# Side-chain swaps in a minibinder against a sugar-phosphate isomerase

The surface this binder covers combines a helix rich in charged side chains with a neighbouring strand and loops that expose both nonpolar and acidic residues. It belongs to an RpiB/LacA/LacB family sugar-phosphate isomerase from Eubacteriales, and the sequence used may be one domain of that protein.

Target sequence: MIPIGGDQASYVLKQAVMKHLDIRKIPYVDLGCYDMEMTNYNIFADRVCRLMLKENLERGIVLCGSGLGIGMAANRYPGIRCGRCDSSIQVKMARRENDMNVLSMGGRIVGPETAADMVDAFLDTEFDEAYRNNVMQCEELDRRLYRQEFLNRIGSGAN

Starting minibinder, 86 residues: SKKFGGVEDISEADQKEIIRKAVQYMKKAAAQRGVKLTDKEIEDFAKKELAEYMKENKEKKNITENDVLNAMMTEFLELVVRIMMQ

This is the structural model for those sequences.
Amino acid sequence: MIPIGGDQASYVLKQAVMKHLDIRKIPYVDLGCYDMEMTNYNIFADRVCRLMLKENLERGIVLCGSGLGIGMAANRYPGIRCGRCDSSIQVKMARRENDMNVLSMGGRIVGPETAADMVDAFLDTEFDEAYRNNVMQCEELDRRLYRQEFLNRIGSGAN
Amino acid sequence: SKKFGGVEDISEADQKEIIRKAVQYMKKAAAQRGVKLTDKEIEDFAKKELAEYMKENKEKKNITENDVLNAMMTEFLELVVRIMMQ
């Protein structure tokens, strides 16, 4: 099951992505938005990422106008590896090399056919275990303990 | 969307309206996903979630009705997905 969410700027593209998932017979859950009203895109990153982490879902899709803001928000969640992509080549590379588990797309950036190809690349491309150490090092940067230790080492605690 | 200064400014009348709107959205979401929940189960969930929101957000200021509805819907959608995965 793939949680999918995005703000009003990506509403039309999200509908096209869900239509493609229906054609592929891929289970998904639409976490909003459900209309064209302006809504904070951070809500939808939160819904997608929390559900993935709580229910151990392998993949999620987030969308906003450019894909950048919602992608930044998704990457606040430890264990989420979100890539904002605009081609299937980028998606394949991010899957193979970075173990990307959240695809971010911009509704003002890509059209429905490009998004369908990107979704296929996202679902069908396996992670290459040769890159595991790079992924682990990136996740270690995101640890709260490392962040606090870093701040202490650069002398902010000299107060 | 109606604005409040904080959760303490959400009147009993506003709470009833928020619950009514949330129940409408929750019924639609459950039906669209083939999840069978009774009207009473949905109403009880909405009441509980509003009470939890107000308890957990006592220090939050400048909240809107949509902020509250979105938070309640986030919790309900997590329930719906857990049921779908059973």

Every structure and outcome here is computed from models of the complex, not measured.

The binder starts out engaging mainly through helix 3. Its Asn70, Thr74 and Leu77 gather around target Arg47, while its Glu75, Glu78 and Arg82 form salt bridges across target Arg50, Lys54 and Glu55. Binder Val81 lies against target Met1, Val29 and Leu51. From helix 1, binder Arg33 reaches the backbone of target Asp30. Each candidate is built from the parent sequence, meaning the best design so far, and compared with it.

## Candidate 1: Leu77Asp

The interaction made by the Leu77Asp variant is predicted to lose strength against the parent sequence. On helix 3, binder Leu77 rests against target Leu31 and Arg47, whereas the aspartate variant has no reliable placement. An acid might seem a natural partner for arginine, but the cost of burying a charge beside Leu31 and giving up nonpolar contact probably outweighs any attraction. Leu77 stays.

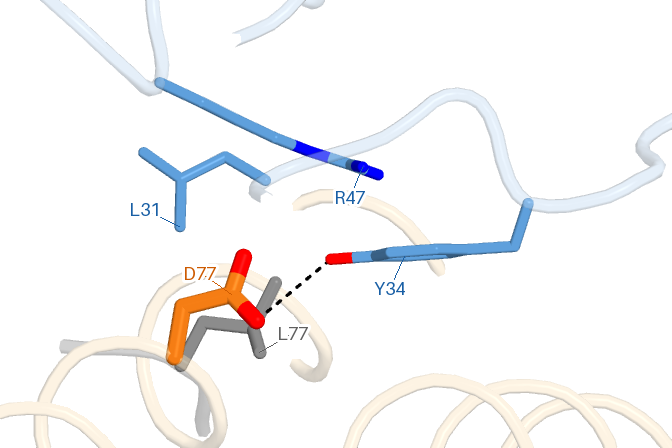
Leu77Asp near target Leu31, Tyr34 and Arg47, with the old side chain in gray, the new one in orange and target residues in blue. These views use one predicted model apiece and draw its polar contacts as dashes; the text counts only contacts that most of the models share.

## Candidate 2: Asn66His

Asn66His is flagged as a possible no-op for predicted affinity. Binder Asn66, on helix 3, only grazes target Glu37, and the larger histidine ring settles against it. The added contact apparently contributes little, and the swap is not kept.

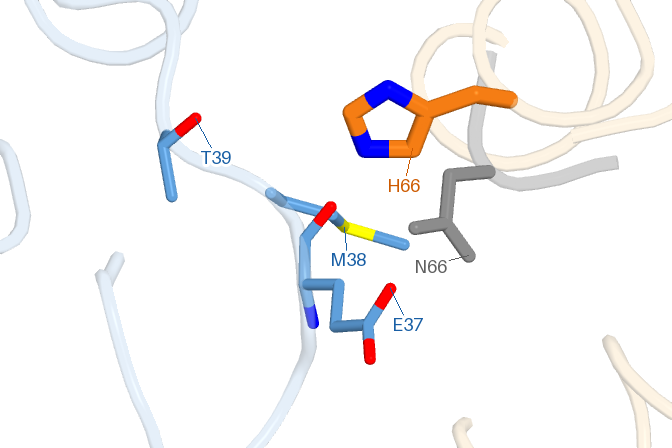
Asn66His with target Glu37, Met38 and Thr39.

## Candidate 3: Asn70Phe, Glu75Ala and Glu78Tyr

Against the target, combining Asn70Phe, Glu75Ala and Glu78Tyr makes for a worse predicted binder. In the parent sequence, Asn70 touches target Ile43 and hydrogen-bonds to Arg47, Glu75 pairs with target Arg50, and Glu78 pairs with target Arg50 and Lys54. The variant's binding position is uncertain. Losing these polar side chains while adding bulky rings may be too disruptive, though no single swap can be blamed. None is carried forward.

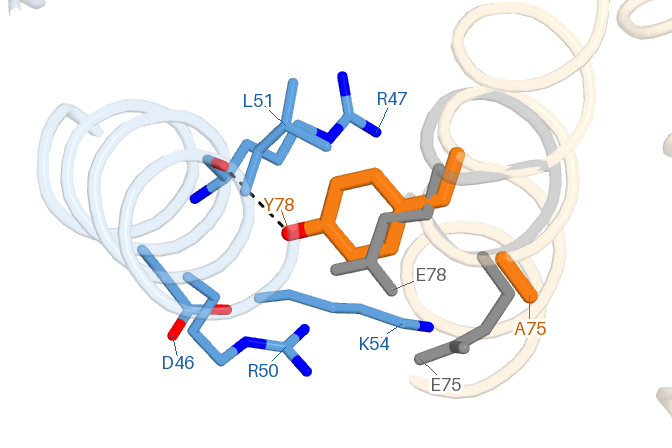
Glu78Tyr and Glu75Ala with target Asp46, Arg47, Arg50, Leu51 and Lys54.

## Candidate 4: Asn70Gln, Thr74Leu and Leu77Val

Judged against the parent sequence, the variant with Asn70Gln, Thr74Leu and Leu77Val has a looser modelled hold on the target. All the original residues meet target Arg47, with binder Asn70 and Thr74 supplying hydrogen bonds. No dependable complex emerges for the variant. Glutamine moves the amide outward, leucine lacks threonine's hydroxyl and valine has a shorter reach, so together they plausibly spoil the fit around Arg47. The set is dropped.

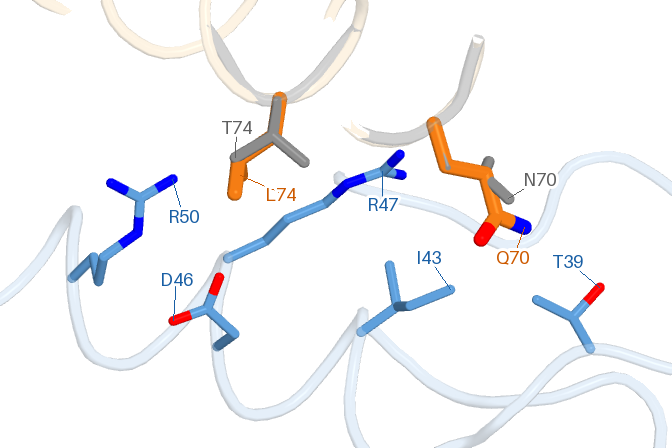
Asn70Gln and Thr74Leu, laid onto the earlier design's pose, near target Ile43, Asp46, Arg47 and Arg50.

## Candidate 5: Arg33Lys

Against the target, the Arg33Lys variant is predicted to perform better than the parent sequence. On helix 1, binder Arg33 hydrogen-bonds to the backbone of target Asp30, while lysine in this model lies against target Val29. Binder Tyr25 also picks up contact with target Met36. The slimmer side chain may let helix 1 settle more comfortably. Lys33 enters the parent sequence.

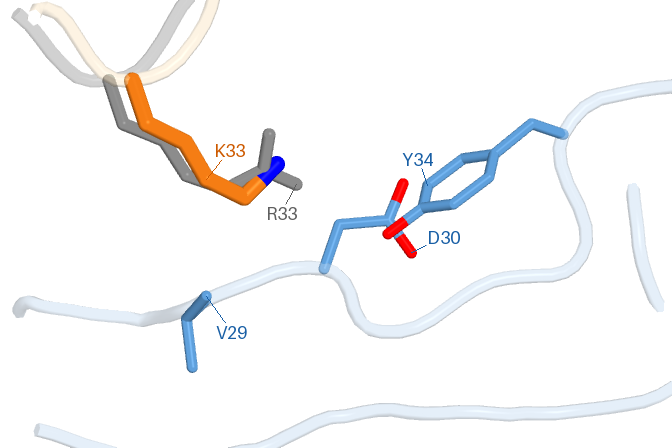
Arg33Lys with target Val29, Asp30 and Tyr34.

## Candidate 6: Val81Ala

The interaction made by the Val81Ala variant gains predicted strength over the parent sequence. At this helix 3 position, valine and alanine both contact target Val29 and Leu51, and the contact between binder Tyr25 and target Met36 disappears. These changes do not explain the gain, although a lone methyl group might let the helix seat more easily. Ala81 is carried forward.

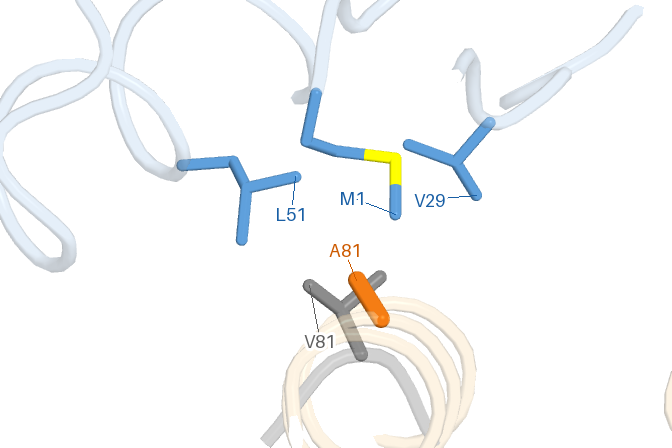
Val81Ala with target Met1, Val29 and Leu51.

## Candidate 7: Glu78Lys

Glu78Lys is flagged for a possible large loss of predicted affinity. Binder Glu78 forms salt bridges with target Arg50 and Lys54, and the lysine variant cannot be placed with confidence. Reversing the charge likely turns attraction to this basic patch into repulsion. The swap is discarded.

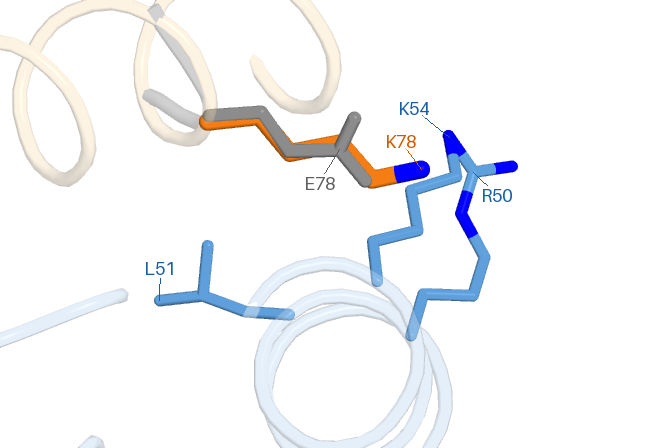
Glu78Lys, laid onto the earlier design's pose, with target Arg50, Leu51 and Lys54.

## Candidate 8: Asn70Ile

Against the target, Asn70Ile is expected to make for a much worse binder. Binder Asn70 lies against target Ile43 and has a backbone hydrogen bond with target Arg47. With isoleucine, the model finds no trustworthy arrangement. Although Ile43 is nonpolar, a branched hydrocarbon may fit poorly so near the charged end of Arg47. Asn70 stays.

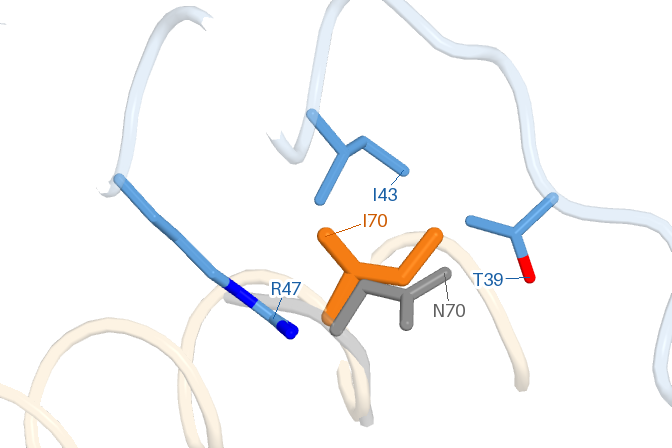
Asn70Ile, laid onto the earlier design's pose, with target Thr39, Ile43 and Arg47.

## Candidate 9: Met84Tyr

Judged against the parent sequence, the Met84Tyr variant's computed hold is far looser. Near the end of helix 3, binder Met84 covers target Met1 and Val29, but tyrosine retains only Met1. Binder Met73 gains contact with target Tyr34. Meanwhile, binder Lys33 loses the backbone hydrogen bond to target Asp30 that it makes in the current parent model, Glu75 loses its salt bridge to target Arg50, and Arg82 no longer rests on target Glu55. Such scattered losses suggest that the rigid ring shifts the whole binder where flexible methionine adapts. Met84 stays.

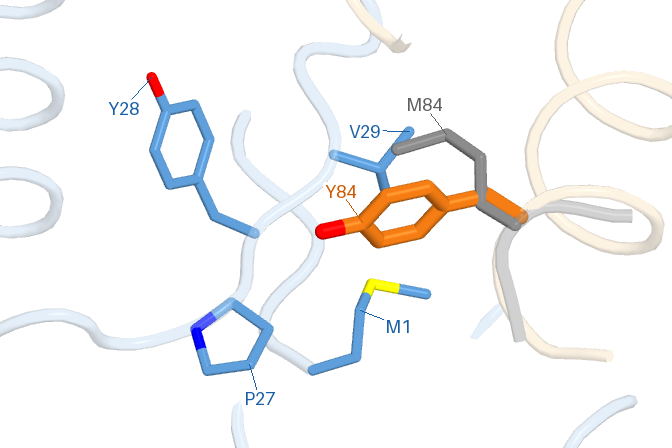
Met84Tyr with target Met1, Pro27, Tyr28 and Val29.

## Candidate 10: Met73Ile

Against the target, the Met73Ile variant is predicted to perform far worse than the parent sequence. Either residue at this helix 3 position merely brushes target Arg47, so the contacts leave the result unexplained. Isoleucine branches close to the backbone and might disturb the binder's own helix packing. Met73 is retained.

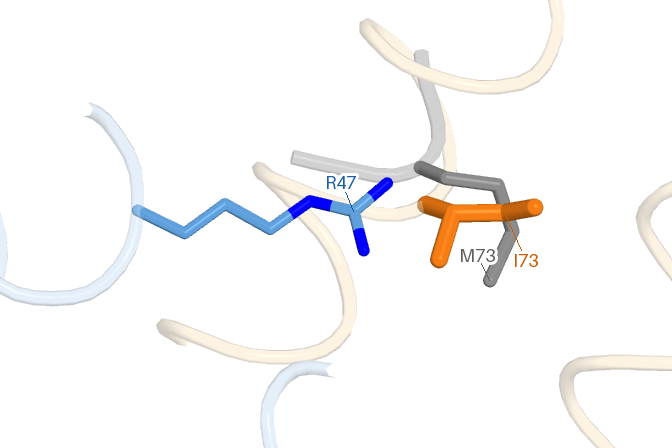
Met73Ile beside target Arg47.

## Candidate 11: Leu77Phe

The interaction made by the Leu77Phe variant loses a great deal of predicted strength against the parent sequence. Binder Leu77 now nestles among target Leu31, Tyr34 and Arg47, while the phenylalanine variant yields no convincing docked structure. Taken with the aspartate result, this suggests that the site selects for shape as well as nonpolar character. Leu77 stays.

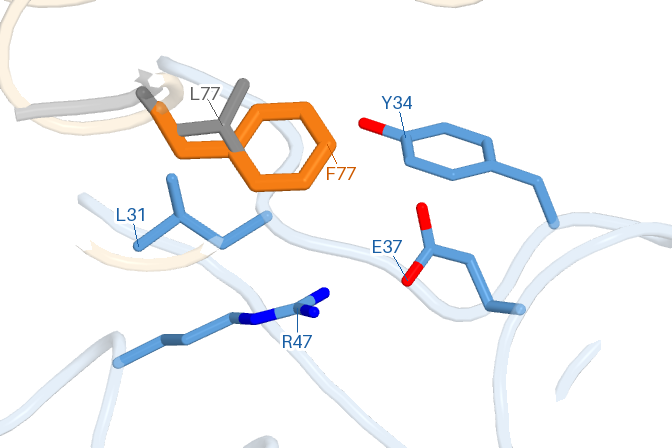
Leu77Phe with target Leu31, Tyr34, Glu37 and Arg47.

## Candidate 12: Lys33Asn

Lys33Asn is flagged for a possible large gain in predicted affinity. Binder Lys33 touches target Val29 and hydrogen-bonds to target Tyr34 and the Asp30 backbone. Asparagine keeps only the backbone bond among these and also lies directly against Asp30. Nearby, binder Lys28 and Ala29 come to rest on target Tyr34, and Lys28 forms a salt bridge with target Asp35.

Helix 3 gives up the backbone bond from Asn70 to target Arg47, along with the packing of Leu77 against target Tyr34 and of Arg82 against target Glu55. The shorter side chain seems to draw helix 1 onto the target loop, more than repaying those losses. Asn33 is carried forward.

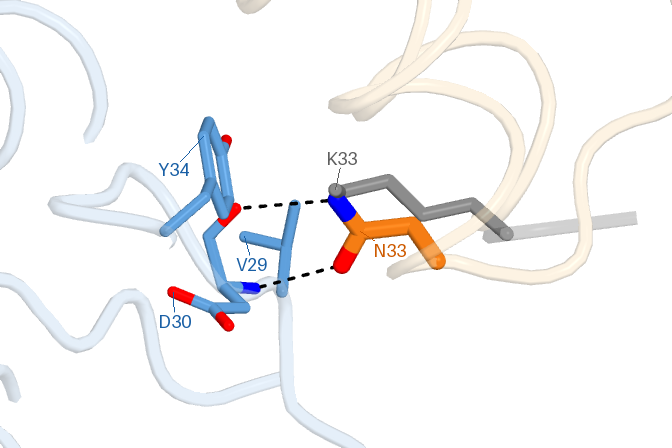
Lys33Asn with target Val29, Asp30 and Tyr34.

## Candidate 13: Ala13Glu, Glu78Phe and Leu79His

Against the target, Ala13Glu, Glu78Phe and Leu79His together make for a better predicted binder. Binder positions 13, on helix 1, and 79, on helix 3, have no consistent target contact before or after. Position 78 trades its salt bridges with target Arg50 and Lys54 for a ring lying across target Arg47, Arg50 and Leu51.

Arginine offers a flat head and a hydrocarbon stem, so a basic patch beside a leucine can suit an aromatic ring. Phe78 is therefore a plausible contributor, but no variant isolates it, and tyrosine here was part of an unfavorable combination earlier. All three swaps are kept.

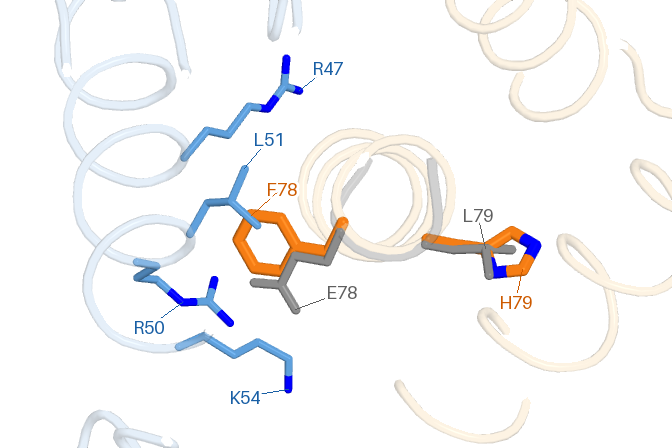
Glu78Phe and Leu79His with target Arg47, Arg50, Leu51 and Lys54.

## Candidate 14: Ala81Ile

Judged against the parent sequence, the Ala81Ile variant's modelled hold is much looser. Isoleucine keeps alanine's contacts with target Val29 and Leu51 and adds Met1. However, binder Phe78 parts from target Arg47, and binder Met85 from target Met1. Extra bulk probably props the helix away from the surface, in line with the earlier preference for alanine over valine. Ala81 stays.

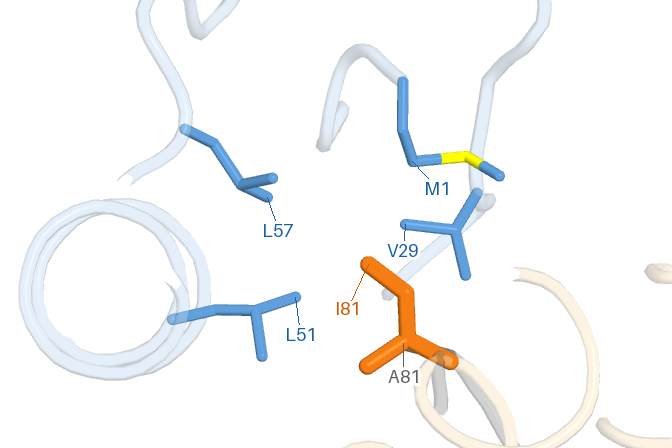
Ala81Ile with target Met1, Val29, Leu51 and Leu57.

## Candidate 15: Asn70Arg, Leu77Lys and Met85Gln

Against the target, the variant with Asn70Arg, Leu77Lys and Met85Gln is predicted to perform far worse than the parent sequence. Beforehand, binder Asn70 meets target Ile43, Leu77 meets target Leu31 and Arg47, and Met85 meets target Met1 and Glu55. Afterward, the binding geometry is unresolved. New positive charges near Arg47 and reduced nonpolar contact could both matter, but their effects cannot be separated. None of the swaps is kept.

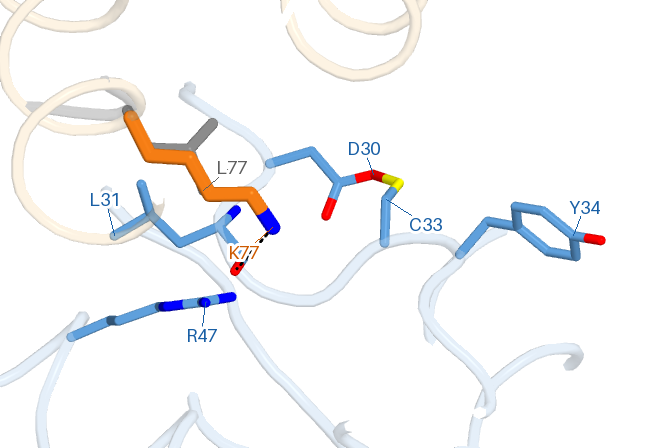
Leu77Lys with target Asp30, Leu31, Cys33, Tyr34 and Arg47.

## The resulting design and what the target wants

The best design is candidate 13, which differs from the start by Ala13Glu, Arg33Asn, Glu78Phe, Leu79His and Val81Ala. Its interface is modelled with confidence, and its predicted binding is far better than that of the starting design.

Final sequence: SKKFGGVEDISEEDQKEIIRKAVQYMKKAAAQNGVKLTDKEIEDFAKKELAEYMKENKEKKNITENDVLNAMMTEFLFHVARIMMQ

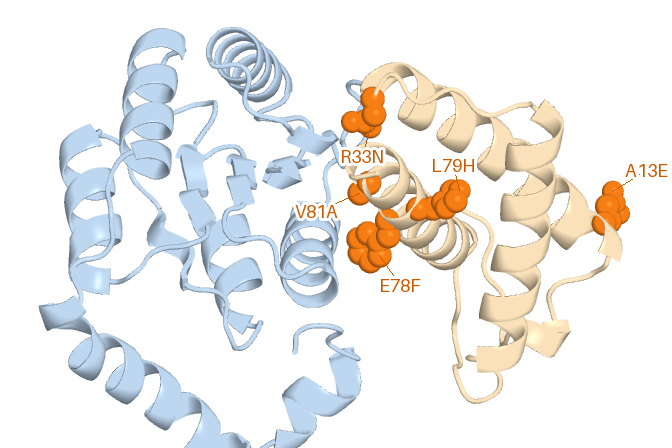
The whole final complex, with the target in pale blue, the binder in pale orange and side chains that differ from the start as orange spheres.

The predictions favor a closely seated helix 3 with carefully sized side chains. Around target Arg47, they favor compact, polar binder Asn70, hydrogen-bonding Thr74 and aliphatic Leu77. Over target Met1, Val29 and Leu51, they favor small Ala81 accompanied by flexible Met84 and Met85. The best model lays binder Phe78 across target Arg47, Arg50 and Leu51, with salt bridges from binder Glu75 to target Arg50 and from binder Arg82 to target Glu55. On helix 1, the preference is for a short hydrogen-bonding residue, Asn33, at the target Asp30 backbone, with binder Lys28, Ala29 and Gln32 gathered on target Tyr34 and Lys28 paired with target Asp35.

The predictions disfavor positive charge at binder position 78, a charge or aromatic ring at 77, added bulk at 81, tyrosine at 84, and isoleucine at 70 or 73. Overall, they favor side chains that let both helices lie against the target over bulkier ones that gain a local contact at their neighbours' expense.